Designing a minibinder against a hydrogenase maturation protease

The surface covered by the binder is a stretch of beta strands and a neighboring helix on a hydrogenase maturation protease from Terriglobia. It mixes hydrophobic side chains with charged ones, and the starting binder, 87 residues long, lays its second and third helices across it. Every structure and outcome here comes from computation, and no affinity has been measured.

Target sequence: MARVLIICYGNPLRCDDSLGWRAAEELGKQFSGPEIEVLTCHQLTIELAAVLSTADAAFFIDATRDGEPGELTCKPVVAASLTPALTHSLTPAAVLALAAQLYGGVPRAFEFTVCGECFDHGEKLSPRVQARLPRPTAVVSRAARLNAIK

Starting binder: QITQEEILEFLREKWISGDDFFIQIYIELIEELIQDGPTDEEDDKLLKSMLKNFLDYYDKLYKFKKGEKSNSKNKKFKKFIEEYLNQ

The two are predicted to dock like this:
């Protein structure tokens, strides 16, 4: 069986930056076994690289400031060069590069982002971003189940 | 006019590797978007964005050296998707 990680991140007290945490609430109702694991964090860290190095597949879910508010982006993530991008929070590509370099393993990875409308103080998603949440959640759930069976 | 169902069947038909994680994910995403009939405006925008990302991924995956036959098959594949995106 493949090990699948669903990594939901962002600041749950910053309006639409809580999108990952809201997705994790829904996904956590569906997955509790060792084959599919839902993780939440405020930001990606070097410690996550160790966990990622043991996984077969990873799905990253977060908000972005780039693009049109409410725009959903779905794309592959490939390990990236680590040159000077380490001055701020890690990206999915950077943490995959660390997993490869430090631990010798890297999952196949896909990223889902929704462009946020609000990043001020607050615990609720804006109506537009709230309306977009079900799509990435449903797709990730389906994809995770397919990859866990293989 | 190229329909959303035709795009999905085209992707399924042109699938070359059964173990390509990224192609499988794109097929699943598109199936999820169109399973209930015509997409609304936001889902149509997502579908088109995903197809553009798929073309970029496909170029990276199937970027072959000169002299290989991949160019003609890749051109037909890309042209079909591009026609849909431009209609």
């Amino acid at each position: 069986m493949a090990r699948v990680l669903i990594i939901c991140y962002g600041n749950p007290l910053r309006c639409d930056d809580s999108l990952g945490w809201r997705a994790a609430e829904e996904l956590g109702k569906q997955f509790s076994g060792p084959e599919i694991e839902v993780l939440t964090c405020h930001q990606l860290t070097i410690e996550l690289a160790a966990v990622l190095s043991t996984a077969d597949a990873a799905f990253f879910i977060d908000a972005t400031r780039d693009g049109e508010p409410g725009e959903l982006t779905c794309k592959p993530v490939v390990a990236a060069s680590l040159t000077p991008a380490l001055t701020h929070s890690l990206t999915p590509a950077a943490v995959l590069a660390l997993a490869a370099q430090l631990y010798g393993g890297v999952p196949r990875a896909f990223e889902f982002t929704v462009c946020g409308e609000c990043f001020d103080h607050g615990e609720k998603l804006s109506p537009r971003v709230q309306a977009r949440l079900p799509r990435p959640t449903a797709v990730v759930s389906r994809a995770a189940r397919l990859n866990a069976i293989k | 006019q190229i329909t959303q169902e035709e795009i999905l069947e085209f992707l399924r038909e042109k699938w070359i590797s059964g173990d390509d994680f990224f192609i499988q994910i794109y097929i699943e995403l598109i199936e999820e978007l169109i399973q209930d009939g015509p997409t609304d405006e936001e889902d149509d925008k997502l579908l088109k964005s995903m197809l553009k990302n798929f073309l970029d991924y496909y170029d990276k995956l199937y970027k072959f050296k000169k002299g290989e036959k991949s160019n003609s098959k890749n051109k037909k594949f890309k042209k079909f998707i591009e026609e849909y995106l431009n209609q």

All substitutions are in the binder. Each trial is compared with the template, the best design up to that point, which changes only when a variant improves on it.

In helix 2, binder Gln24 hydrogen-bonds to target Lys150. What does Gln24Trp do?

Prediction: The stability of the complex is essentially unchanged, and Gln24 stays. Tryptophan lies against target Leu146 and Lys150, while binder Phe21 loses touch with target Ala57. The new packing may simply offset what is lost.

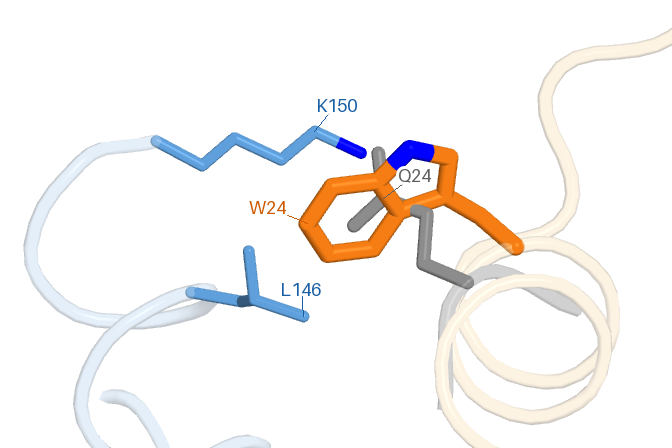
Gln24Trp beside target Leu146 and Lys150, with the old side chain gray, the new one orange and target residues blue. The close-ups each come from a single predicted structure, whose polar contacts are dashed; a bond that most other predictions lack is treated as absent in the text.

Binder Leu33, in helix 2, rests on target Arg135, and Glu42, in helix 3, forms a salt bridge with target Arg132. How do Leu33Phe and Glu42Lys fare together?

Prediction: The pair is predicted to destabilize the complex and is dropped. No reliable binding arrangement emerges. Lysine facing arginine could turn attraction into repulsion, although the bulkier phenylalanine may also contribute.

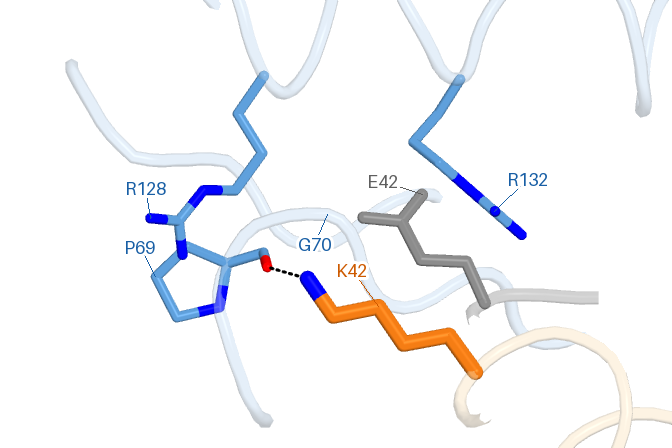
Glu42Lys with target Pro69, Gly70, Arg128 and Arg132.

Binder Ile25, in helix 2, sits against target Phe59, Phe110 and Ala143, whereas Ser49, in helix 3, only grazes target Leu72. What follows from Ile25Tyr with Ser49Trp?

Prediction: Strong destabilization is expected, so neither is kept. The variant cannot be placed with confidence. Either large ring might crowd the target and hold the helices away from it.

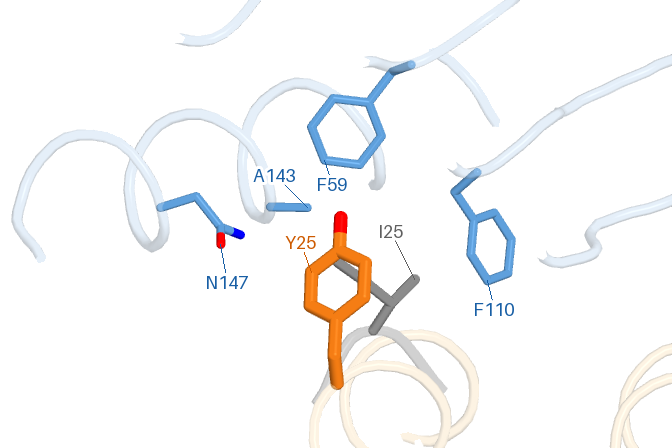
Ile25Tyr, overlaid on the template's pose, with target Phe59, Phe110, Ala143 and Asn147.

Binder Phe21, in helix 2, contacts target Ala57, Phe59, Arg108, Phe110 and Asn147, while Leu33 leans on target Arg135. What about Phe21Met with Leu33His?

Prediction: These substitutions are predicted to destabilize the complex and are set aside. With the binder's position uncertain, no contacts are available to explain the result or apportion it.

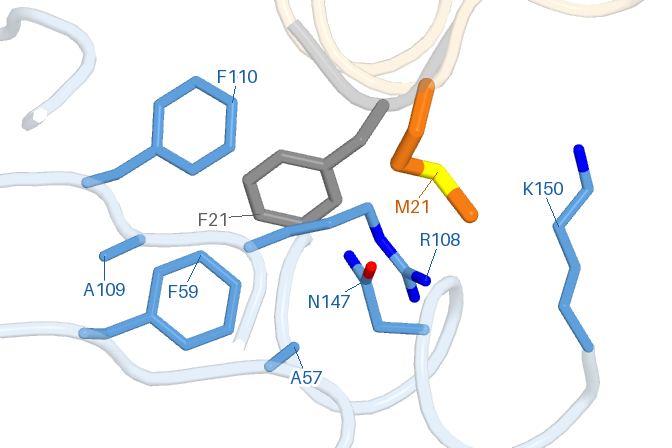
Phe21Met near target Ala57, Phe59, Arg108, Phe110 and Asn147.

Binder Glu28, in helix 2, pairs with target Arg142 and touches Leu146; binder Asp43, in helix 3, pairs with target Arg135. How does the complex respond to Glu28Lys and Asp43His?

Prediction: It is predicted to be greatly destabilized, and the template stands. No dependable pose is found. Removing two acidic partners of target arginines, and making one of them positive, plausibly spoils the charge match.

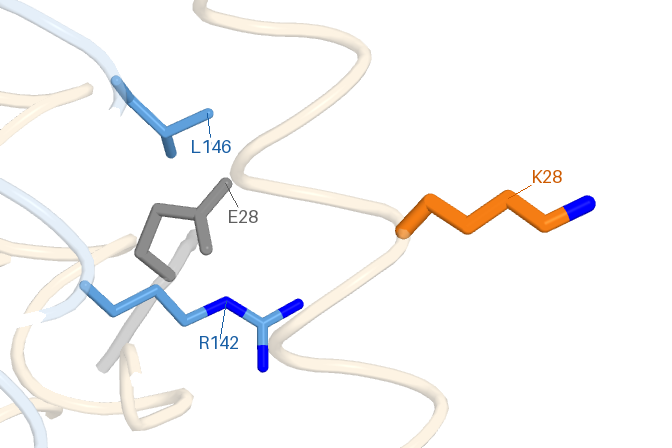
Glu28Lys, overlaid on the template's pose, with target Arg142 and Leu146.

Next to binder Phe21 and its broad contact around target Phe59 and Arg108, binder Phe22 lies on target Pro76 and Phe110. What happens with Phe21Gln and Phe22Tyr?

Prediction: Together they are predicted to stabilize the complex, and both enter the template. The binder shifts, and Gln21 hydrogen-bonds to target Arg108. Tyr22 keeps the old ring contacts, adds target Arg108 and Ala109, and hydrogen-bonds to the backbone of target Val77 and Ala109. Binder Glu28 gains a salt bridge to target Lys150, while Gln24 loses its bond there. A hydroxyl that anchors the ring to backbone is an appealing explanation, but neither substitution is tested alone.

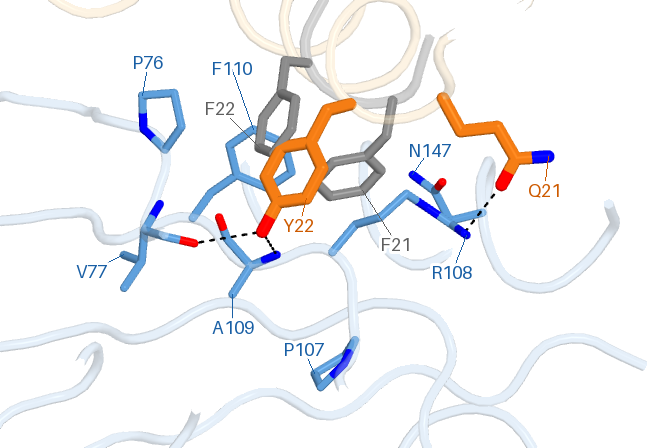
Phe22Tyr and Phe21Gln with target Pro76, Val77, Arg108, Ala109 and Phe110.

Binder Glu31, in helix 2, makes no consistent contact with the target. What is the effect of Glu31Ala?

Prediction: The substitution is predicted to destabilize the complex, so glutamate remains. Alanine makes no lasting contact either, leaving the result unexplained by contacts. Losing negative charge near a basic target helix is one possibility.

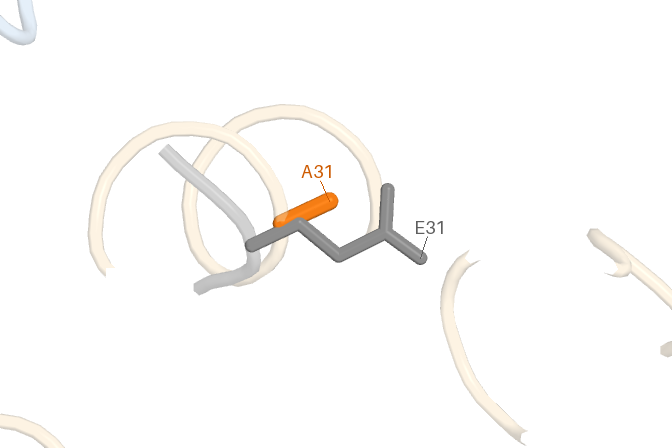
Glu31Ala, with no target residue near enough to draw.

Binder Ile25 now touches target Arg108, Phe110 and Asn147, and Leu33 just brushes target Arg135 and Val139. Where do Ile25Glu and Leu33Ala lead?

Prediction: The complex is about as stable as before, and neither is adopted. Glu25 still meets target Phe110 and forms salt bridges with Arg108 and Lys150. Ala33 touches target Val139 and makes a backbone hydrogen bond to Arg135, while binder Glu42 switches from target Arg132 to Arg135. Position 25 seems close enough to basic residues to tolerate an acid.

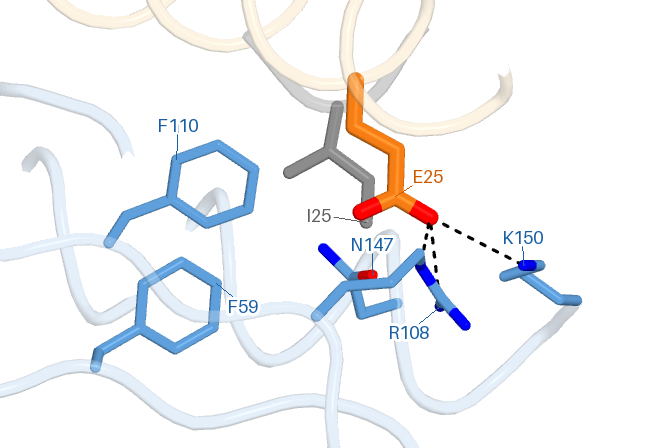
Ile25Glu with target Phe59, Arg108, Phe110, Asn147 and Lys150.

Binder Asn74, in helix 5, has no persistent contact with the target. What comes of Asn74Ala?

Prediction: Alanine is predicted to stabilize the complex and is carried forward. It gains no steady contact, so the interface offers no explanation. Alanine favors helices more than asparagine does and might firm up the binder's own fold.

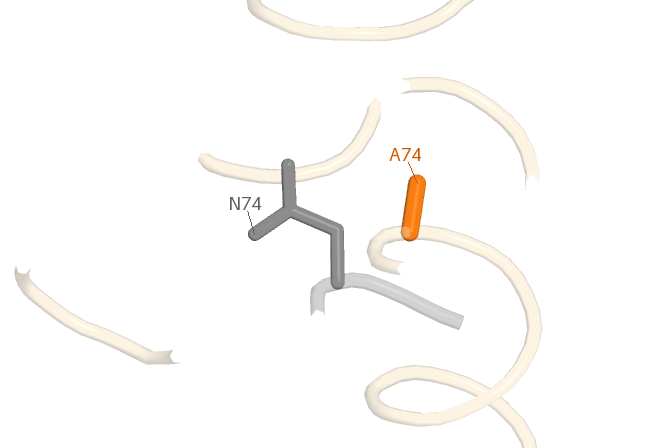
Asn74Ala, with the earlier binder overlaid on the variant's pose and no target residue close enough to show.

Binder Ser49 lightly touches target Thr73. How does Ser49Lys fare?

Prediction: The complex is predicted to be destabilized, and serine stays. Lysine does reach target Glu71 and forms a salt bridge, so the contacts do not account for the loss. A new charge pair need not bring a net gain.

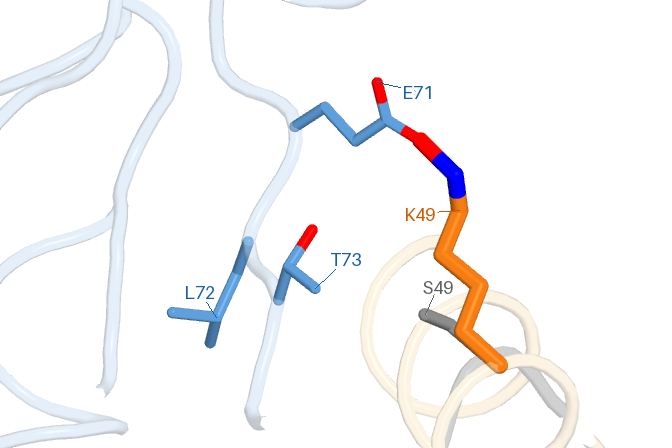
Ser49Lys beside target Glu71, Leu72 and Thr73.

Binder Ile25 still rests on target Arg108, Phe110 and Asn147. What does Ile25Thr change?

Prediction: Stability hardly moves, and isoleucine is retained. Threonine keeps contact with target Phe110 and hydrogen-bonds to Arg108, while binder Glu28 loses a hydrogen bond to target Asn147. Polar gains and other losses appear to cancel.

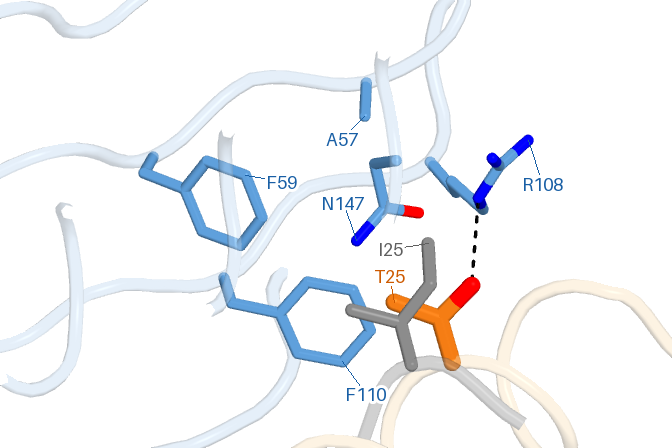
Ile25Thr with target Phe59, Arg108, Phe110 and Asn147.

Binder Leu33 lies against target Arg135. In helix 3, binder Asn53 hydrogen-bonds to the backbone of target Cys74 and touches Lys75. What results from Leu33Ile with Asn53Met?

Prediction: Destabilization is predicted, and the pair is discarded. Ile33 makes a backbone hydrogen bond to target Arg135, which also gains a salt bridge from binder Asp36. Met53 still touches target Lys75, but its side chain cannot replace the amide's bond to the strand. That loss may be the cost, though it is not isolated.

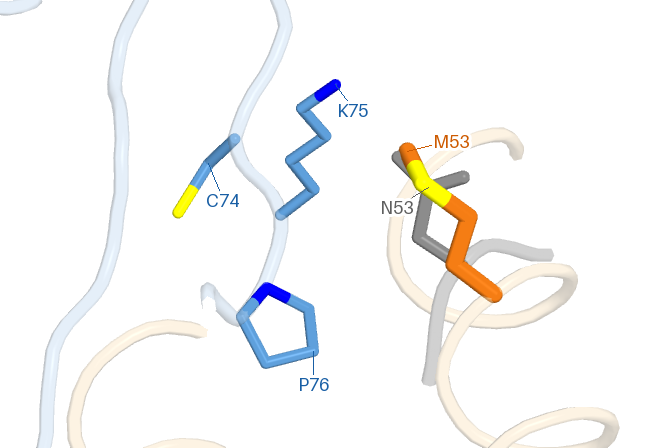
Asn53Met with target Cys74, Lys75 and Pro76.

Binder Leu29, in helix 2, nestles against target Phe110, Phe112 and Ala143. What happens with Leu29Met?

Prediction: Methionine is predicted to stabilize the complex and joins the template. It keeps both phenylalanines and reaches target Cys74 and Val139 in place of Ala143, although binder Gln21 loses its hydrogen bond to target Arg108. A flexible, unbranched chain probably fits this hydrophobic patch more closely.

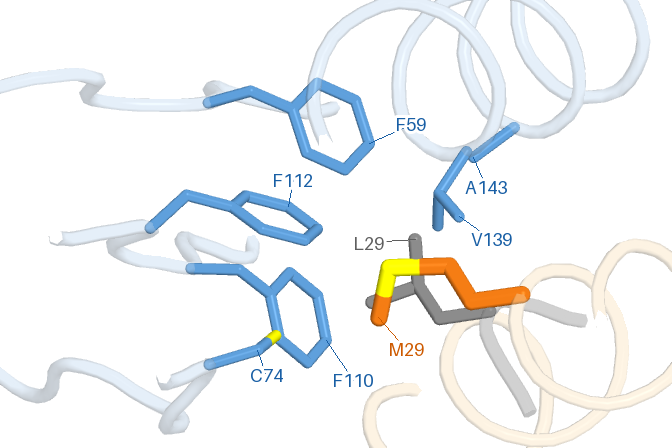
Leu29Met among target Phe59, Cys74, Phe110, Phe112, Val139 and Ala143.

Binder Ile25 contacts target Phe59, Arg108, Phe110 and Asn147, and Leu46, in helix 3, covers target Leu72 and Thr73. How do Ile25Trp and Leu46Tyr perform?

Prediction: They are predicted to destabilize the complex severely, and both are rejected. No trustworthy pose remains. As with tyrosine earlier, a large ring at 25 may not fit, but each time a second bulky substitution comes along.

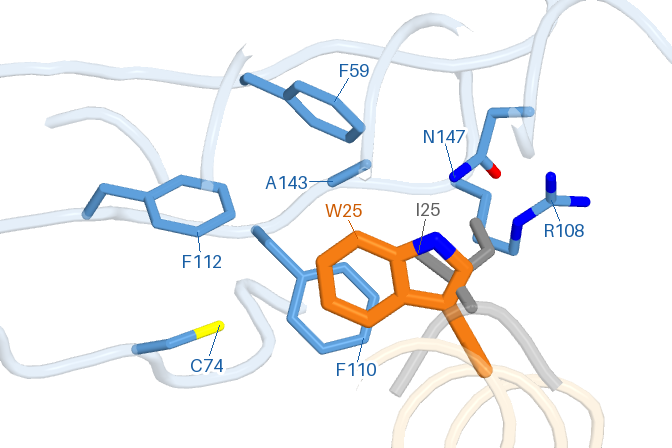
Ile25Trp with target Phe59, Arg108, Phe110, Phe112 and Asn147.

With Met29 in the template, binder Ile25 lies on target Phe59, Arg108, Phe110 and Asn147. What does Ile25Thr do in this setting?

Prediction: Again there is no appreciable change, and Ile25 stays. Threonine touches target Phe110 and hydrogen-bonds to Arg108 and Lys150, but binder Met29 loses target Cys74 and Phe112, and binder Glu28 loses its bond to target Asn147. The exchange looks roughly even.

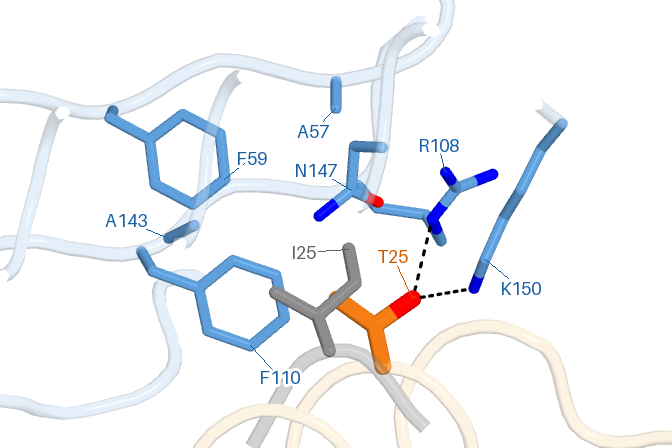
Ile25Thr with target Phe59, Arg108, Phe110, Asn147 and Lys150.

Binder Tyr26, in helix 2, hydrogen-bonds to the backbone of target Cys74 and lies on Pro76 and Phe110. Binder Met50, in helix 3, also touches target Cys74. What about Tyr26His with Met50Phe?

Prediction: A large destabilization is predicted, leaving the template as it is. The binder's placement becomes uncertain. Histidine may be too short to reach the backbone, and phenylalanine too rigid for the space beside it.

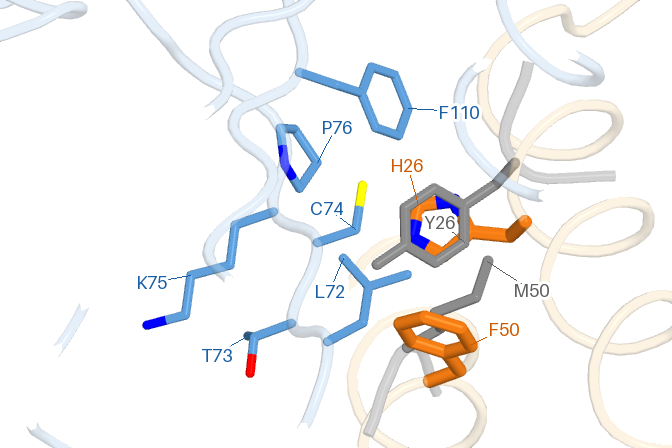
Tyr26His and Met50Phe with target Cys74, Lys75, Pro76 and Phe110.

Binder Leu33 contacts target Arg135 and Val139, while Ser49 skims target Leu72, Thr73 and Cys74. How do Leu33Val and Ser49Lys fare together?

Prediction: This pair is predicted to stabilize the complex, and both are kept. Val33 only grazes target Val139, and Lys49 again pairs with target Glu71. Binder Met29 trades target Phe112 for Phe59, binder Leu46 picks up Phe112, and binder Tyr26 gains target Lys75. Since Ser49Lys alone was unfavorable, its salt bridge is an insufficient explanation. The smaller valine may let the helices settle differently, and Met29, absent then, may matter too.

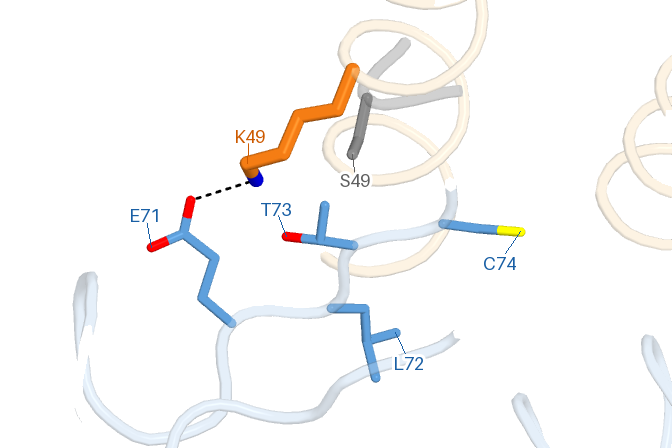
Ser49Lys with target Glu71, Leu72, Thr73 and Cys74.

Binder Glu28 touches target Leu146 and hydrogen-bonds to Asn147, while Gln35, in a binder loop, has no regular contact. What follows from Glu28Lys with Gln35Leu?

Prediction: The two are predicted to destabilize the complex and are left out. Lys28 keeps target Leu146 but loses the hydrogen bond, and Leu35 finds no steady partner. Binder Glu42 leaves its salt bridge with target Arg132 for contact with Gly70 and Glu71, while binder Asp36 pairs with target Arg135. Both trials containing Lys28 suggest that positive charge suits this basic helix poorly, though neither isolates it.

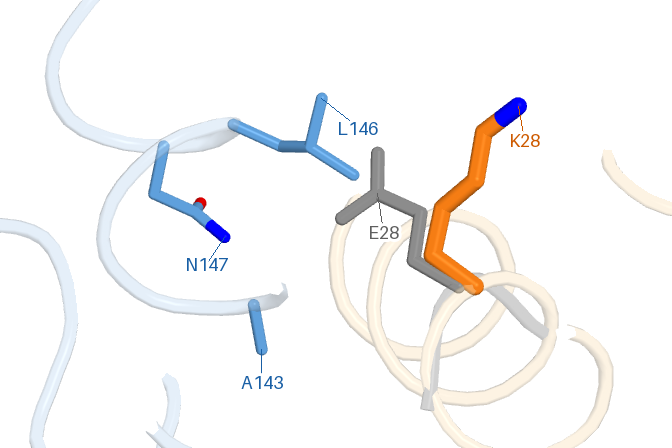
Glu28Lys with target Ala143, Leu146 and Asn147.

The best design overall carries Phe21Gln, Phe22Tyr, Leu29Met, Leu33Val, Ser49Lys and Asn74Ala. It is predicted to form a far more stable complex than the starting binder, with a confidently modelled interface.

Final binder: QITQEEILEFLREKWISGDDQYIQIYIEMIEEVIQDGPTDEEDDKLLKKMLKNFLDYYDKLYKFKKGEKSNSKAKKFKKFIEEYLNQ

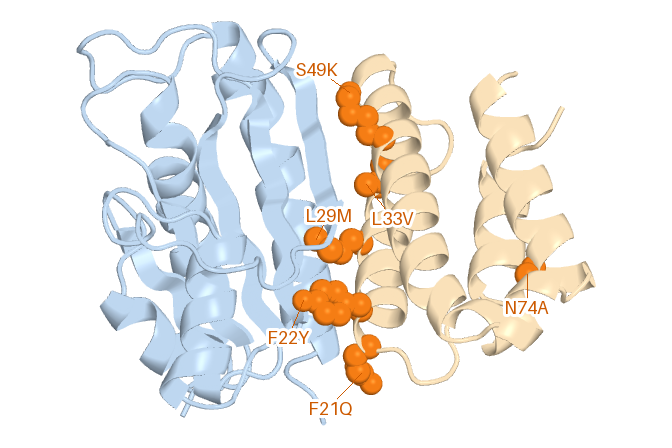
The whole final complex, with the target pale blue, the binder pale orange and side chains that differ from the start as orange spheres.

What, then, does this target want from a binder? The predictions favor hydrophobic cover for target Phe59, Cys74, Phe110 and Phe112, supplied by flexible Met29 along with Ile25, Leu46 and Met50. Binder position 25 also tolerates threonine or, alongside Ala33, glutamate. Along the target strands, they favor side chains that both pack and hydrogen-bond to backbone: Tyr22 to target Val77 and Ala109, and Tyr26 and Asn53 to target Cys74. Binder Gln21 rests on target Arg108, and Tyr57 on target Pro76 and Val78.

Toward the target helix, the predictions favor acids, with binder Glu32, Glu42 and Asp43 meeting target Arg142, Arg132 and Arg135, and Glu28 bonding to target Asn147. Lys49 is favored only in the design that also has Val33 and Met29. Even positions without contacts count, with glutamate preferred at 31 and alanine at 74. The things to avoid, judging mostly from paired substitutions, are large rings at binder positions 25, 33, 46, 49 and 50, positive charge at 28 and 42, and the loss of hydrogen bonds to the target's backbone.